Client: The residue that catches my eye at this site is a serine at the start of a helix, between an aspartate and a methionine. It belongs to a phosphopantetheine-binding protein from Streptomyces lincolnensis, and my binder is a nanobody.

Target sequence: MDREFVEVVSSHLPFLNGRTLTASSSLRELGLDSMRSIDLLFALEDTFGASLPDEDLNDATFATAGSLWQALNAARTAAGAAGTAETAGSGT

Starting nanobody: QVQLVESGGGLVRTGGSLRLSCAASGSGVLILLTKWYRQAPGLQREWIATIGIFPEDNYASSVEGRFTGSRENEETVYLYLNNLEPEDTAVYYCEVITRRSGETYWGQGTQVTVSS

Folding the sequences together gives this model.
């Protein structure tokens, strides 16, 4: 998993307690509730310049750090192909 | 632009039931989270339920076991009010967070009146 991804996700997990986030880490068990999930979603999308498809906004995607990274990375790859010229500032 | 409409309020007797609806309309609106509140005359607005697309629903202790939320589809959430008591009389509001902006939106409220 990308280092920046791990940093952002870890900052939203109140029960991580300094432990290392792994791909199999359960986000709910580490304190990710509905509101934190929304905050994390928007933080990741802002950080990586990507947007998860609506069909990926579900419980399975947010179950583990690995599943969330895979969805984000796929969306990031698609956004990179489509939006290479739109990196100048907050044009959202 | 997002438009939010609450509906389903009305007058019922003690022990009755109502289904409130919170519907967002606009192009491609996906509700990520719905919070239900109520406000009785002269009182502060009180949080009563949170219904999301993620796996947990939460309820205030004053309504737990009597009120149940469900997500009907991407644009509509219901709140089922059962075993209503006169103390449940209030204007009920939904507040949604949508996919589009992450900003919150409020409806106009729907009046629930419970008679003895």
């Amino acid at each position: 998993m990308d280092r920046e991804f791990v940093e952002v996700v870890s900052s939203h997990l109140p029960f991580l307690n300094g432990r290392t986030l792994t791909a199999s880490s359960s986000l709910r068990e580490l304190g990710l509730d509905s509101m934190r999930s929304i905050d994390l979603l928007f933080a990741l999308e802002d950080t990586f310049g990507a947007s998860l498809p609506d069909e990926d906004l579900n419980d399975a995607t947010f179950a583990t750090a690995g599943s969330l990274w895979q969805a984000l990375n796929a969306a990031r790859t698609a956004a990179g192909a489509a939006g290479t010229a739109e990196t100048a500032g907050s044009g959202t | 632009q997002v438009q939010l409409v609450e509906s389903g309020g009305g007058l019922v007797r003690t022990g009755g039931s109502l289904r409130l609806s919170c519907a967002a309309s606009g192009s491609g609106v996906l509700i990520l989270l719905t919070k239900w509140y109520r406000q009785a005359p002269g009182l502060q607005r009180e949080w009563i339920a949170t219904i999301g697309i993620f796996p947990e629903d939460n309820y205030a202790s004053s309504v737990e076991g009597r009120f149940t939320g469900s997500r009907e589809n991407e644009e509509t959430v219901y709140l089922y009010l059962n075993n209503l008591e006169p103390e449940d009389t209030a204007v009920y509001y939904c507040e949604v967070i949508t996919r589009r902006s992450g900003e919150t939106y409020w409806g106009q409220g729907t009046q629930v009146t419970v008679s003895s």

Consultant: That is the target's Ser34, numbering straight along each chain, with no antibody scheme for the nanobody. Nearby lie the target's hydrophobic Met35, Ile38, Phe42, Leu57 and Phe62, along with charged residues such as Arg28, Glu45 and Asp54. Every structure and every shift in binding here is computed, not measured. Each round is compared with the baseline, the best design up to that point.

Client: How does Ser101→Tyr, in the binder's CDR3, change affinity for the target?

Consultant: It is predicted to leave it about the same. Neither serine nor tyrosine keeps in contact with the target, so the ring seems to have nothing to work with. Elsewhere, the binder's Pro55 loses touch with the target's Arg28. The starting design remains the baseline.

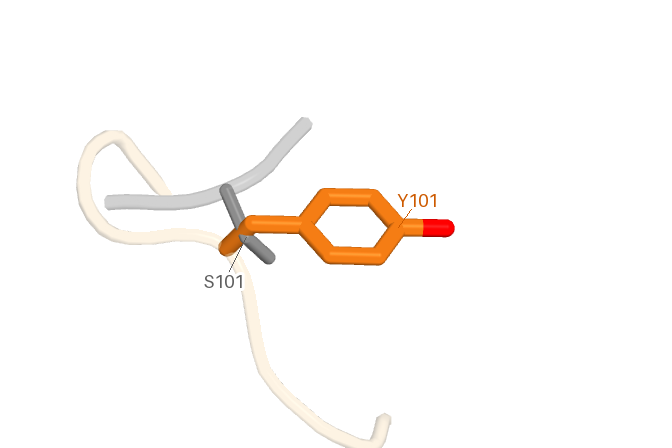
Ser101→Tyr, with the old side chain in gray and the new in orange; target residues, blue in these close-ups, are too distant to appear here. The close-ups each come from a single predicted structure, whose polar contacts are dashed; the text goes by what most predictions agree on, which may be fewer bonds.

Client: Can you help me understand what Leu32→Pro, in the binder's CDR1, does to recognition?

Consultant: Predicted recognition suffers, so leucine stays. It rests against the target's Ile38 and Phe42, whereas the proline variant cannot be placed reliably. Proline may both remove hydrophobic reach and constrain the loop's backbone.

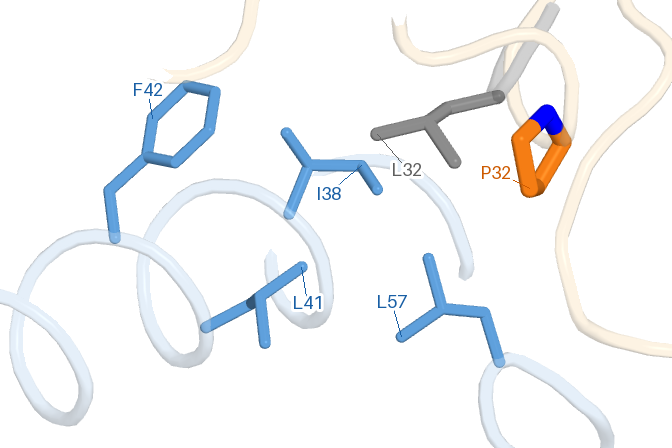
Leu32→Pro, with the target's Ile38, Leu41, Phe42 and Leu57.

Client: Is binding worse or better with the binder's Leu33→Lys?

Consultant: Worse, by prediction, and the change is dropped. This CDR1 leucine touches the target's Ile38. With lysine there is no trustworthy model of the complex, but a charge beside that nonpolar side chain is a plausible problem.

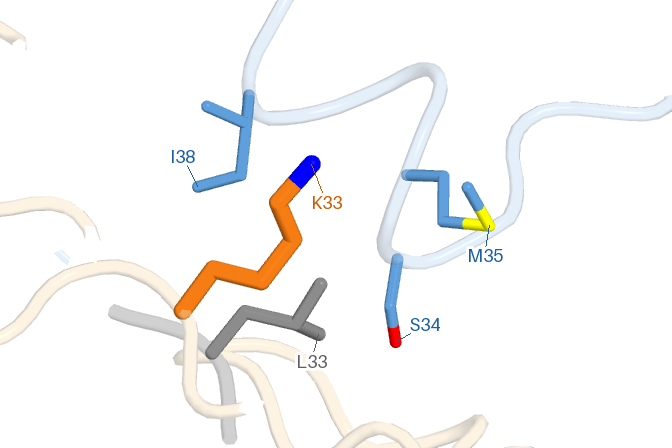
Leu33→Lys, with the target's Ser34, Met35 and Ile38.

Client: Would you call the binder's Leu30→Phe variant affinity-enhancing, affinity-reducing or neutral?

Consultant: Neutral in the predictions. Leucine, in CDR1, lies against the target's Asp54, and phenylalanine also reaches its Leu57. Meanwhile the binder's Arg99 loses a hydrogen bond to the target's Ser51. The extra reach brings no net benefit, and the baseline stands.

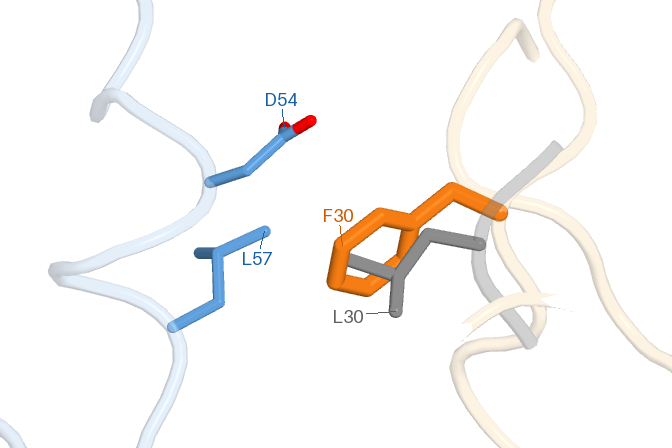
Leu30→Phe, with the target's Asp54 and Leu57.

Client: With Pro55→Phe, in the binder's CDR2, is binding increased, decreased or unchanged?

Consultant: Greatly increased, according to the predictions. Proline touches the target's Arg28 and Asp59. Phenylalanine keeps those, adds the target's Leu32, Asp33 and Phe62, and forms a backbone hydrogen bond with Asp59. The binder's neighbouring Phe54 also gains a backbone hydrogen bond to the target's Ser34 and contact with its Asn58.

The ring probably fills space that proline leaves empty, and removing proline frees a backbone NH and may let the loop settle. This variant becomes the baseline.

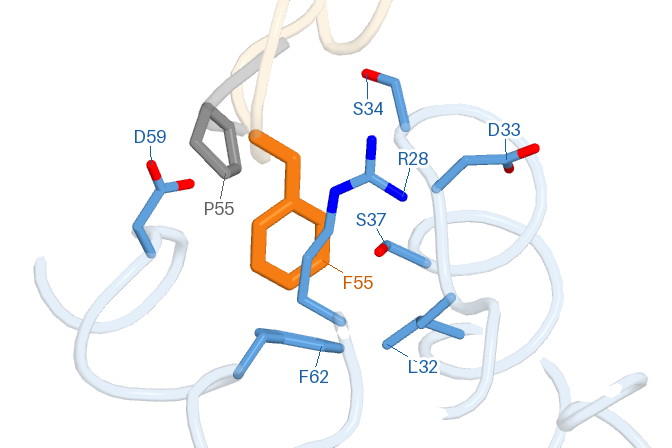
Pro55→Phe, with target residues including Arg28, Leu32, Asp33, Asp59 and Phe62.

Client: What does the binder's Leu33→Thr do to affinity?

Consultant: It probably lowers it. In the new baseline, this leucine spans the target's Ser34, Met35 and Ile38, and the shorter threonine no longer reaches Ser34. Taken with the lysine result, that suggests a preference for a sizeable nonpolar side chain. Leucine is kept.

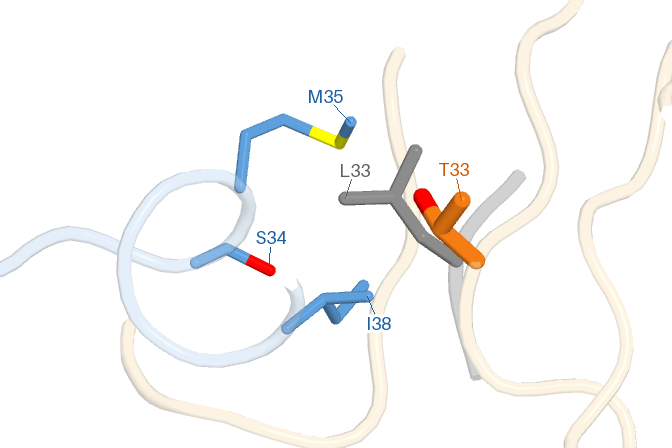
Leu33→Thr, with the target's Ser34, Met35 and Ile38.

Client: I wonder how the binder's Phe54→Lys affects recognition.

Consultant: Recognition is predicted to suffer badly. This CDR2 ring nestles among the target's Ser37, Ile38, Leu57, Asn58 and Phe62, while its backbone bonds to Ser34. Lysine retains only Asn58.

The neighbours shift too. The binder's Ile53 leaves the target's Leu57, and the binder's Phe55 trades the target's Arg28 and Leu32 for Ser34, Ser37 and Ile38. A charge seems poorly suited to this largely hydrophobic patch, so we keep the baseline.

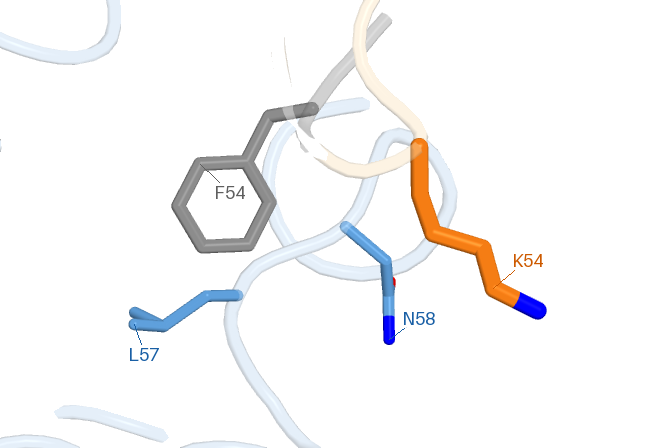
Phe54→Lys, with the old binder laid onto the new pose and the target's Leu57 and Asn58 drawn.

Client: Is binding worse or better with Arg99→Ser, in the binder's CDR3?

Consultant: The prediction is worse. Arginine makes salt bridges to the target's Glu45 and Asp54, hydrogen-bonds to its Ser51 and the backbone of its Leu52, and leans on its Leu57. Serine merely grazes the target's Phe42 and Asp54, presumably lacking the length and charge for that network. The binder's Leu30 picks up the target's Leu57, but that does not compensate, and arginine stays.

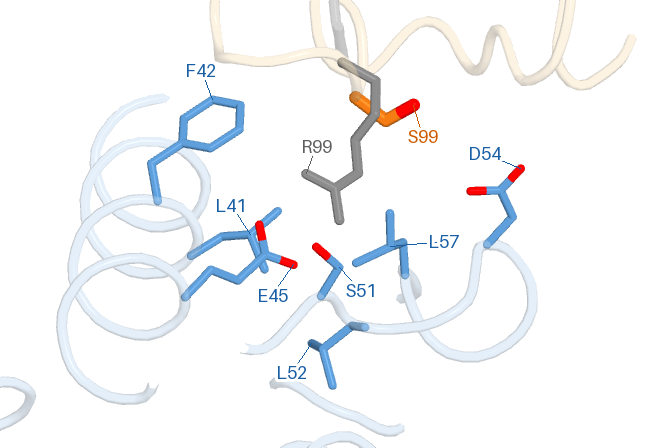
Arg99→Ser, with target residues including Glu45, Ser51, Leu52, Asp54 and Leu57.

Client: How would you classify the binder's Phe54→Ile variant?

Consultant: As neutral for predicted affinity. Isoleucine loses the target's Ile38 but keeps Ser37, Leu57, Asn58, Phe62 and the backbone bond to Ser34. The binder's Phe55 gains the target's Ser37, and the binder's Glu56 adds a backbone hydrogen bond to the target's Ser34. Hydrophobic bulk apparently serves here without a ring, though the baseline keeps phenylalanine.

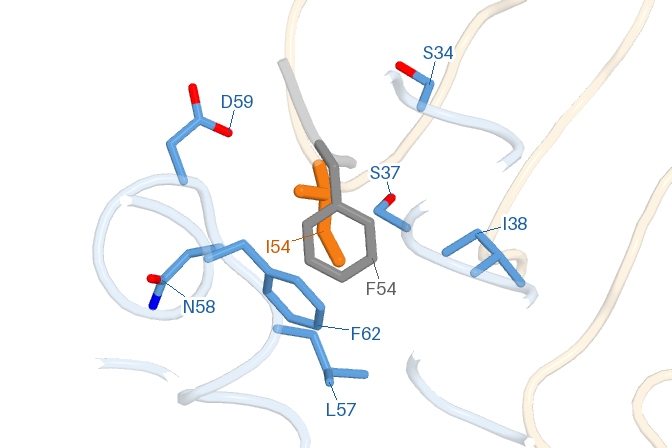
Phe54→Ile, with target residues including Ser34, Ser37, Ile38, Leu57 and Phe62.

Client: Does Glu56→Tyr, in the binder's CDR2, increase binding, decrease it or leave it unchanged?

Consultant: Computed binding decreases. In the baseline, the glutamate forms a salt bridge with the target's Arg28. Tyrosine still lies against that arginine but offers no opposite charge, which likely accounts for the loss. Glutamate stays.

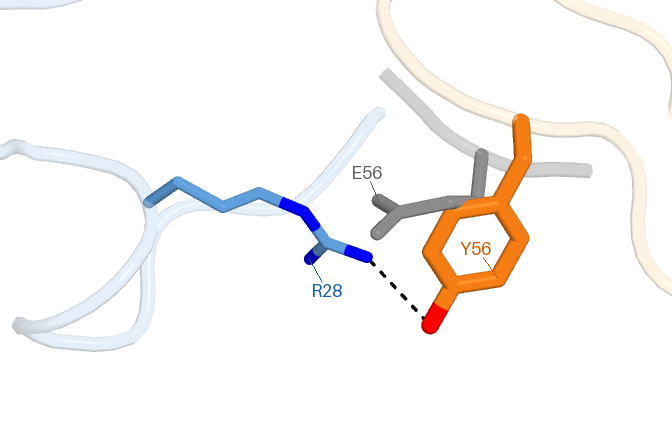
Glu56→Tyr, with the target's Arg28.

Client: How does the binder's Phe54→Leu change affinity?

Consultant: It probably leaves it unchanged. Leucine gives up the target's Ile38 and Leu57 while holding Ser37, Asn58, Phe62 and the backbone bond to Ser34. The binder's Phe55 and Glu56 make the same gains as with isoleucine, perhaps offsetting the loss. The baseline is unaltered.

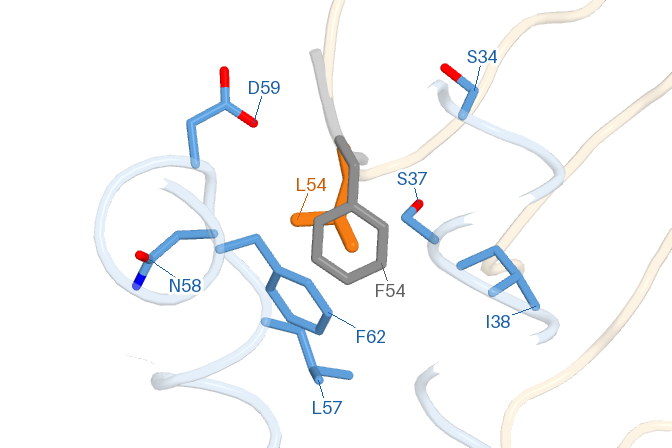
Phe54→Leu, with target residues including Ser34, Ser37, Ile38, Leu57 and Phe62.

Client: Could you explain the effect of the binder's Leu30→Ile on recognition?

Consultant: Modelled recognition looks essentially the same. Leucine lies against the target's Asp54, while isoleucine only brushes it. A nonpolar group beside a carboxylate probably contributes little to begin with. We carry on with leucine.

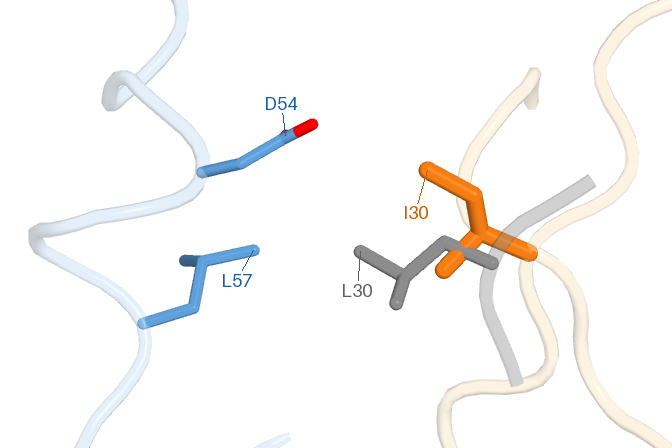
Leu30→Ile, with the target's Asp54 and Leu57.

Client: And is binding worse or better with the binder's Leu30→Thr?

Consultant: Neither, as predicted, so the baseline holds. Threonine lets go of the target's Asp54 and finds no lasting partner. Since larger, reshaped and more polar side chains all fare alike, this position appears to carry little of the interface.

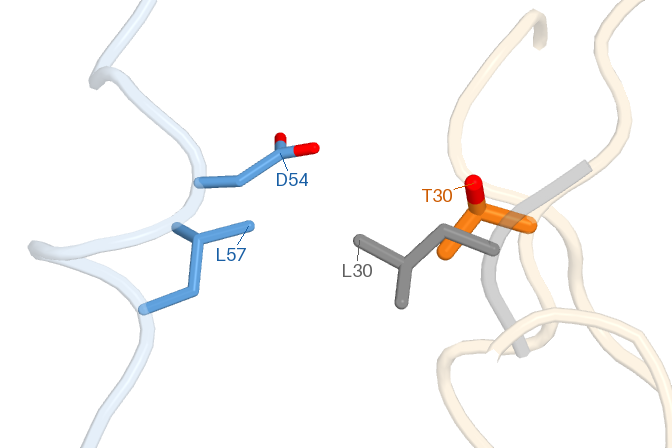
Leu30→Thr, with the target's Asp54 and Leu57.

Client: Is Ile53→Leu, in the binder's CDR2, affinity-enhancing, affinity-reducing or neutral?

Consultant: Affinity-reducing, the predictions say. Both side chains touch the target's Leu57, and the binder's Phe54 and Phe55 even gain the target's Asp59 and Ser37, respectively. The contacts don't explain this result. Isoleucine's branching next to the backbone may help shape the loop, but that is a guess. Isoleucine remains.

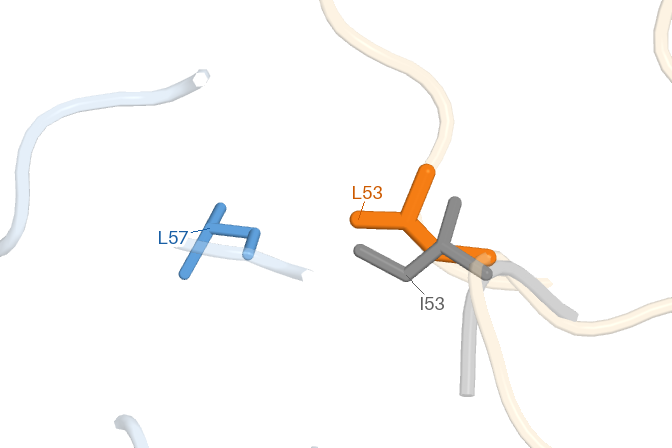
Ile53→Leu, with the target's Leu57.

Client: How would you class the effect of the binder's Glu56→Leu on binding?

Consultant: As a predicted decrease, so it is not kept. Like tyrosine, leucine touches the target's Arg28 but cannot form the salt bridge. When aromatic and aliphatic replacements both fall short, the negative charge looks like the useful feature.

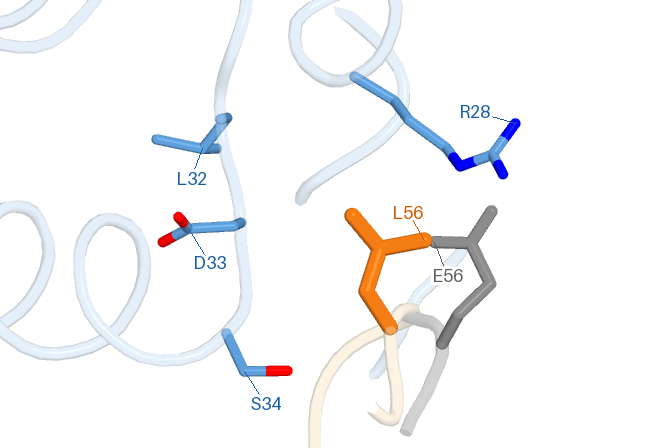
Glu56→Leu, with the target's Arg28, Leu32, Asp33 and Ser34.

Client: What happens to affinity with Gly102→Leu, in the binder's CDR3?

Consultant: It is expected to rise. Glycine, having no side chain, hardly meets the target's Phe42, whereas leucine settles against the ring. Covering more of that hydrophobic surface is the likely benefit. This change joins Pro55→Phe in the baseline.

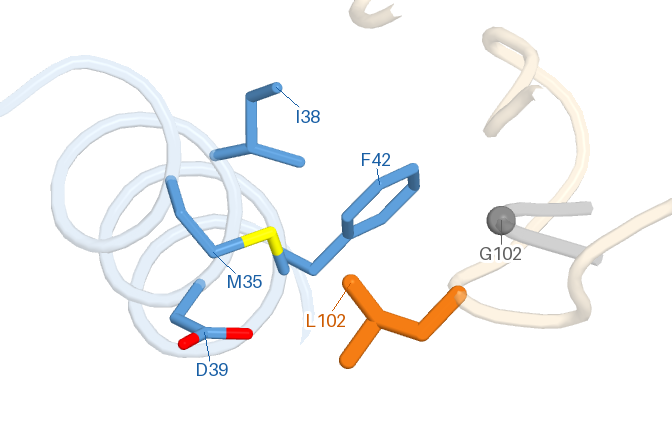
Gly102→Leu, with the target's Met35, Ile38, Asp39 and Phe42.

Client: On that baseline, I wonder what the binder's Phe54→Ile does to recognition.

Consultant: Predicted recognition is again much the same. Contact with the target's Ile38 goes, the other contacts at this position persist, and the binder's Phe55 and Glu56 again gain the target's Ser37 and Ser34, respectively. The new CDR3 leucine does not seem to alter this tolerance. Phenylalanine stays.

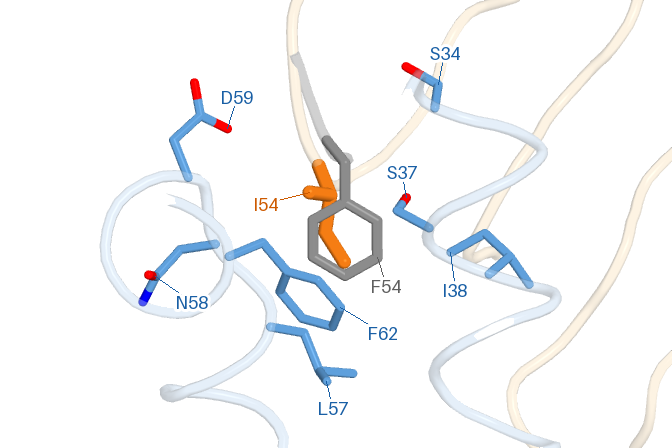
Phe54→Ile in the binder carrying Leu102, with target residues including Ser34, Ser37, Ile38, Leu57 and Phe62.

Client: Is binding worse or better with Asn58→Glu, in the binder's CDR2?

Consultant: Neither, in the computed comparison. The asparagine has no persistent contact with the target. Glutamate brings a negative charge near the target's Asp33, which could repel it, yet no clear penalty appears, perhaps because water screens the pair. The change is not adopted.

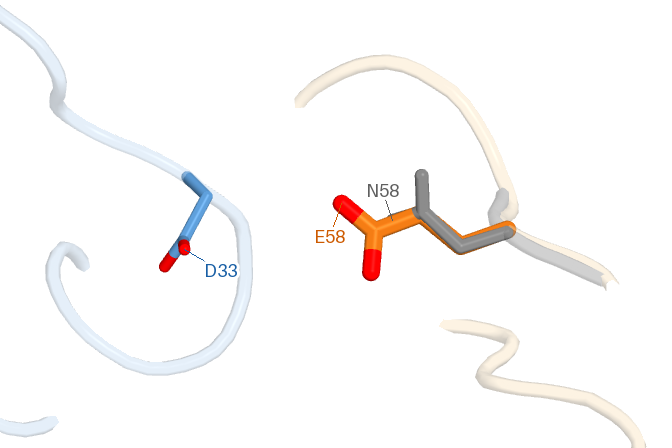
Asn58→Glu, with the target's Asp33.

Client: Where would you put the binder's Arg99→Ile variant: enhancing, reducing or neutral?

Consultant: Strongly affinity-reducing, by prediction. The variant has no dependable placement on the target, so its contacts are unknown. Isoleucine's side chain cannot supply arginine's salt bridges to the target's Glu45 and Asp54, or its hydrogen bonds to Ser51 and Leu52. Together with serine, it suggests that this acidic spot needs a long, positively charged partner. Arginine is retained.

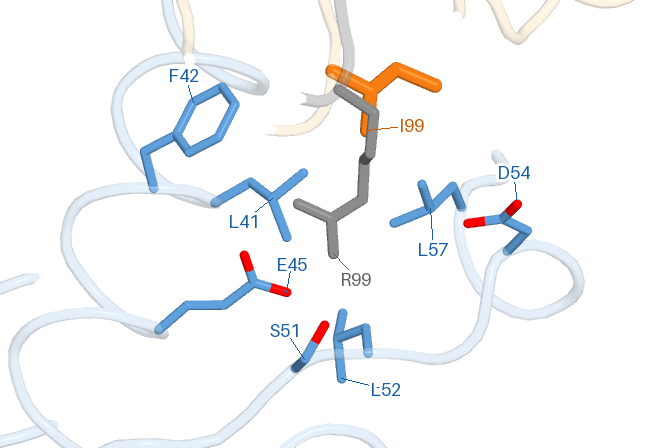
Arg99→Ile, with the variant laid onto the earlier design's pose and target residues including Glu45, Ser51, Leu52 and Asp54.

Client: Which design comes out best overall?

Consultant: The one carrying Pro55→Phe and Gly102→Leu. It is predicted to bind far better than the starting nanobody, and its interface is modelled with confidence.

Final sequence: QVQLVESGGGLVRTGGSLRLSCAASGSGVLILLTKWYRQAPGLQREWIATIGIFFEDNYASSVEGRFTGSRENEETVYLYLNNLEPEDTAVYYCEVITRRSLETYWGQGTQVTVSS

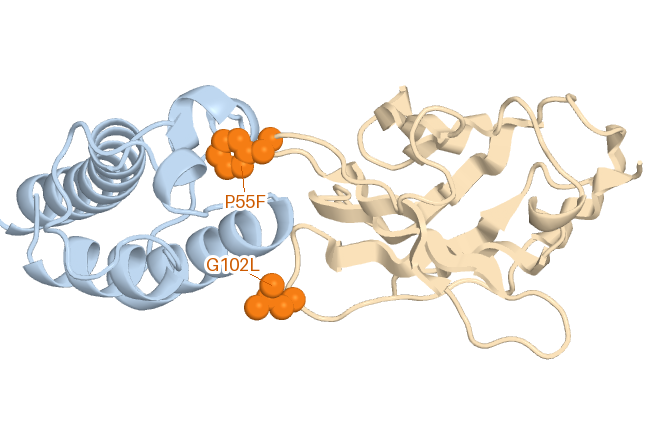
The whole final complex, with the target in pale blue, the binder in pale orange and the changed side chains, Phe55 and Leu102, as orange spheres.

Client: So what does this target want from a binder?

Consultant: The predictions favor hydrophobic coverage flanked by matched charges. In the binder's CDR2, they favor phenylalanine at 55, against the target's Arg28, Leu32 and Phe62, and a bulky nonpolar residue at 54, where phenylalanine, isoleucine and leucine perform alike. Position 53 prefers isoleucine to leucine. The binder's leucines at 32, 33 and 102 cover the target's helical face at Met35, Ile38 and Phe42.

For charges, they favor the binder's Arg99 facing the target's Glu45 and Asp54, and the binder's Glu56 facing the target's Arg28. Binder positions 30, 58 and 101 look indifferent to the changes tried. The binder's Ile97 touches the target's Met35, and its framework Glu74 sits near the target's similarly charged Asp54, but neither is tested.

In the binder, the predictions argue against lysine at 33 or 54, threonine at 33, proline at 32, and trading either Arg99 or Glu56 for an uncharged side chain.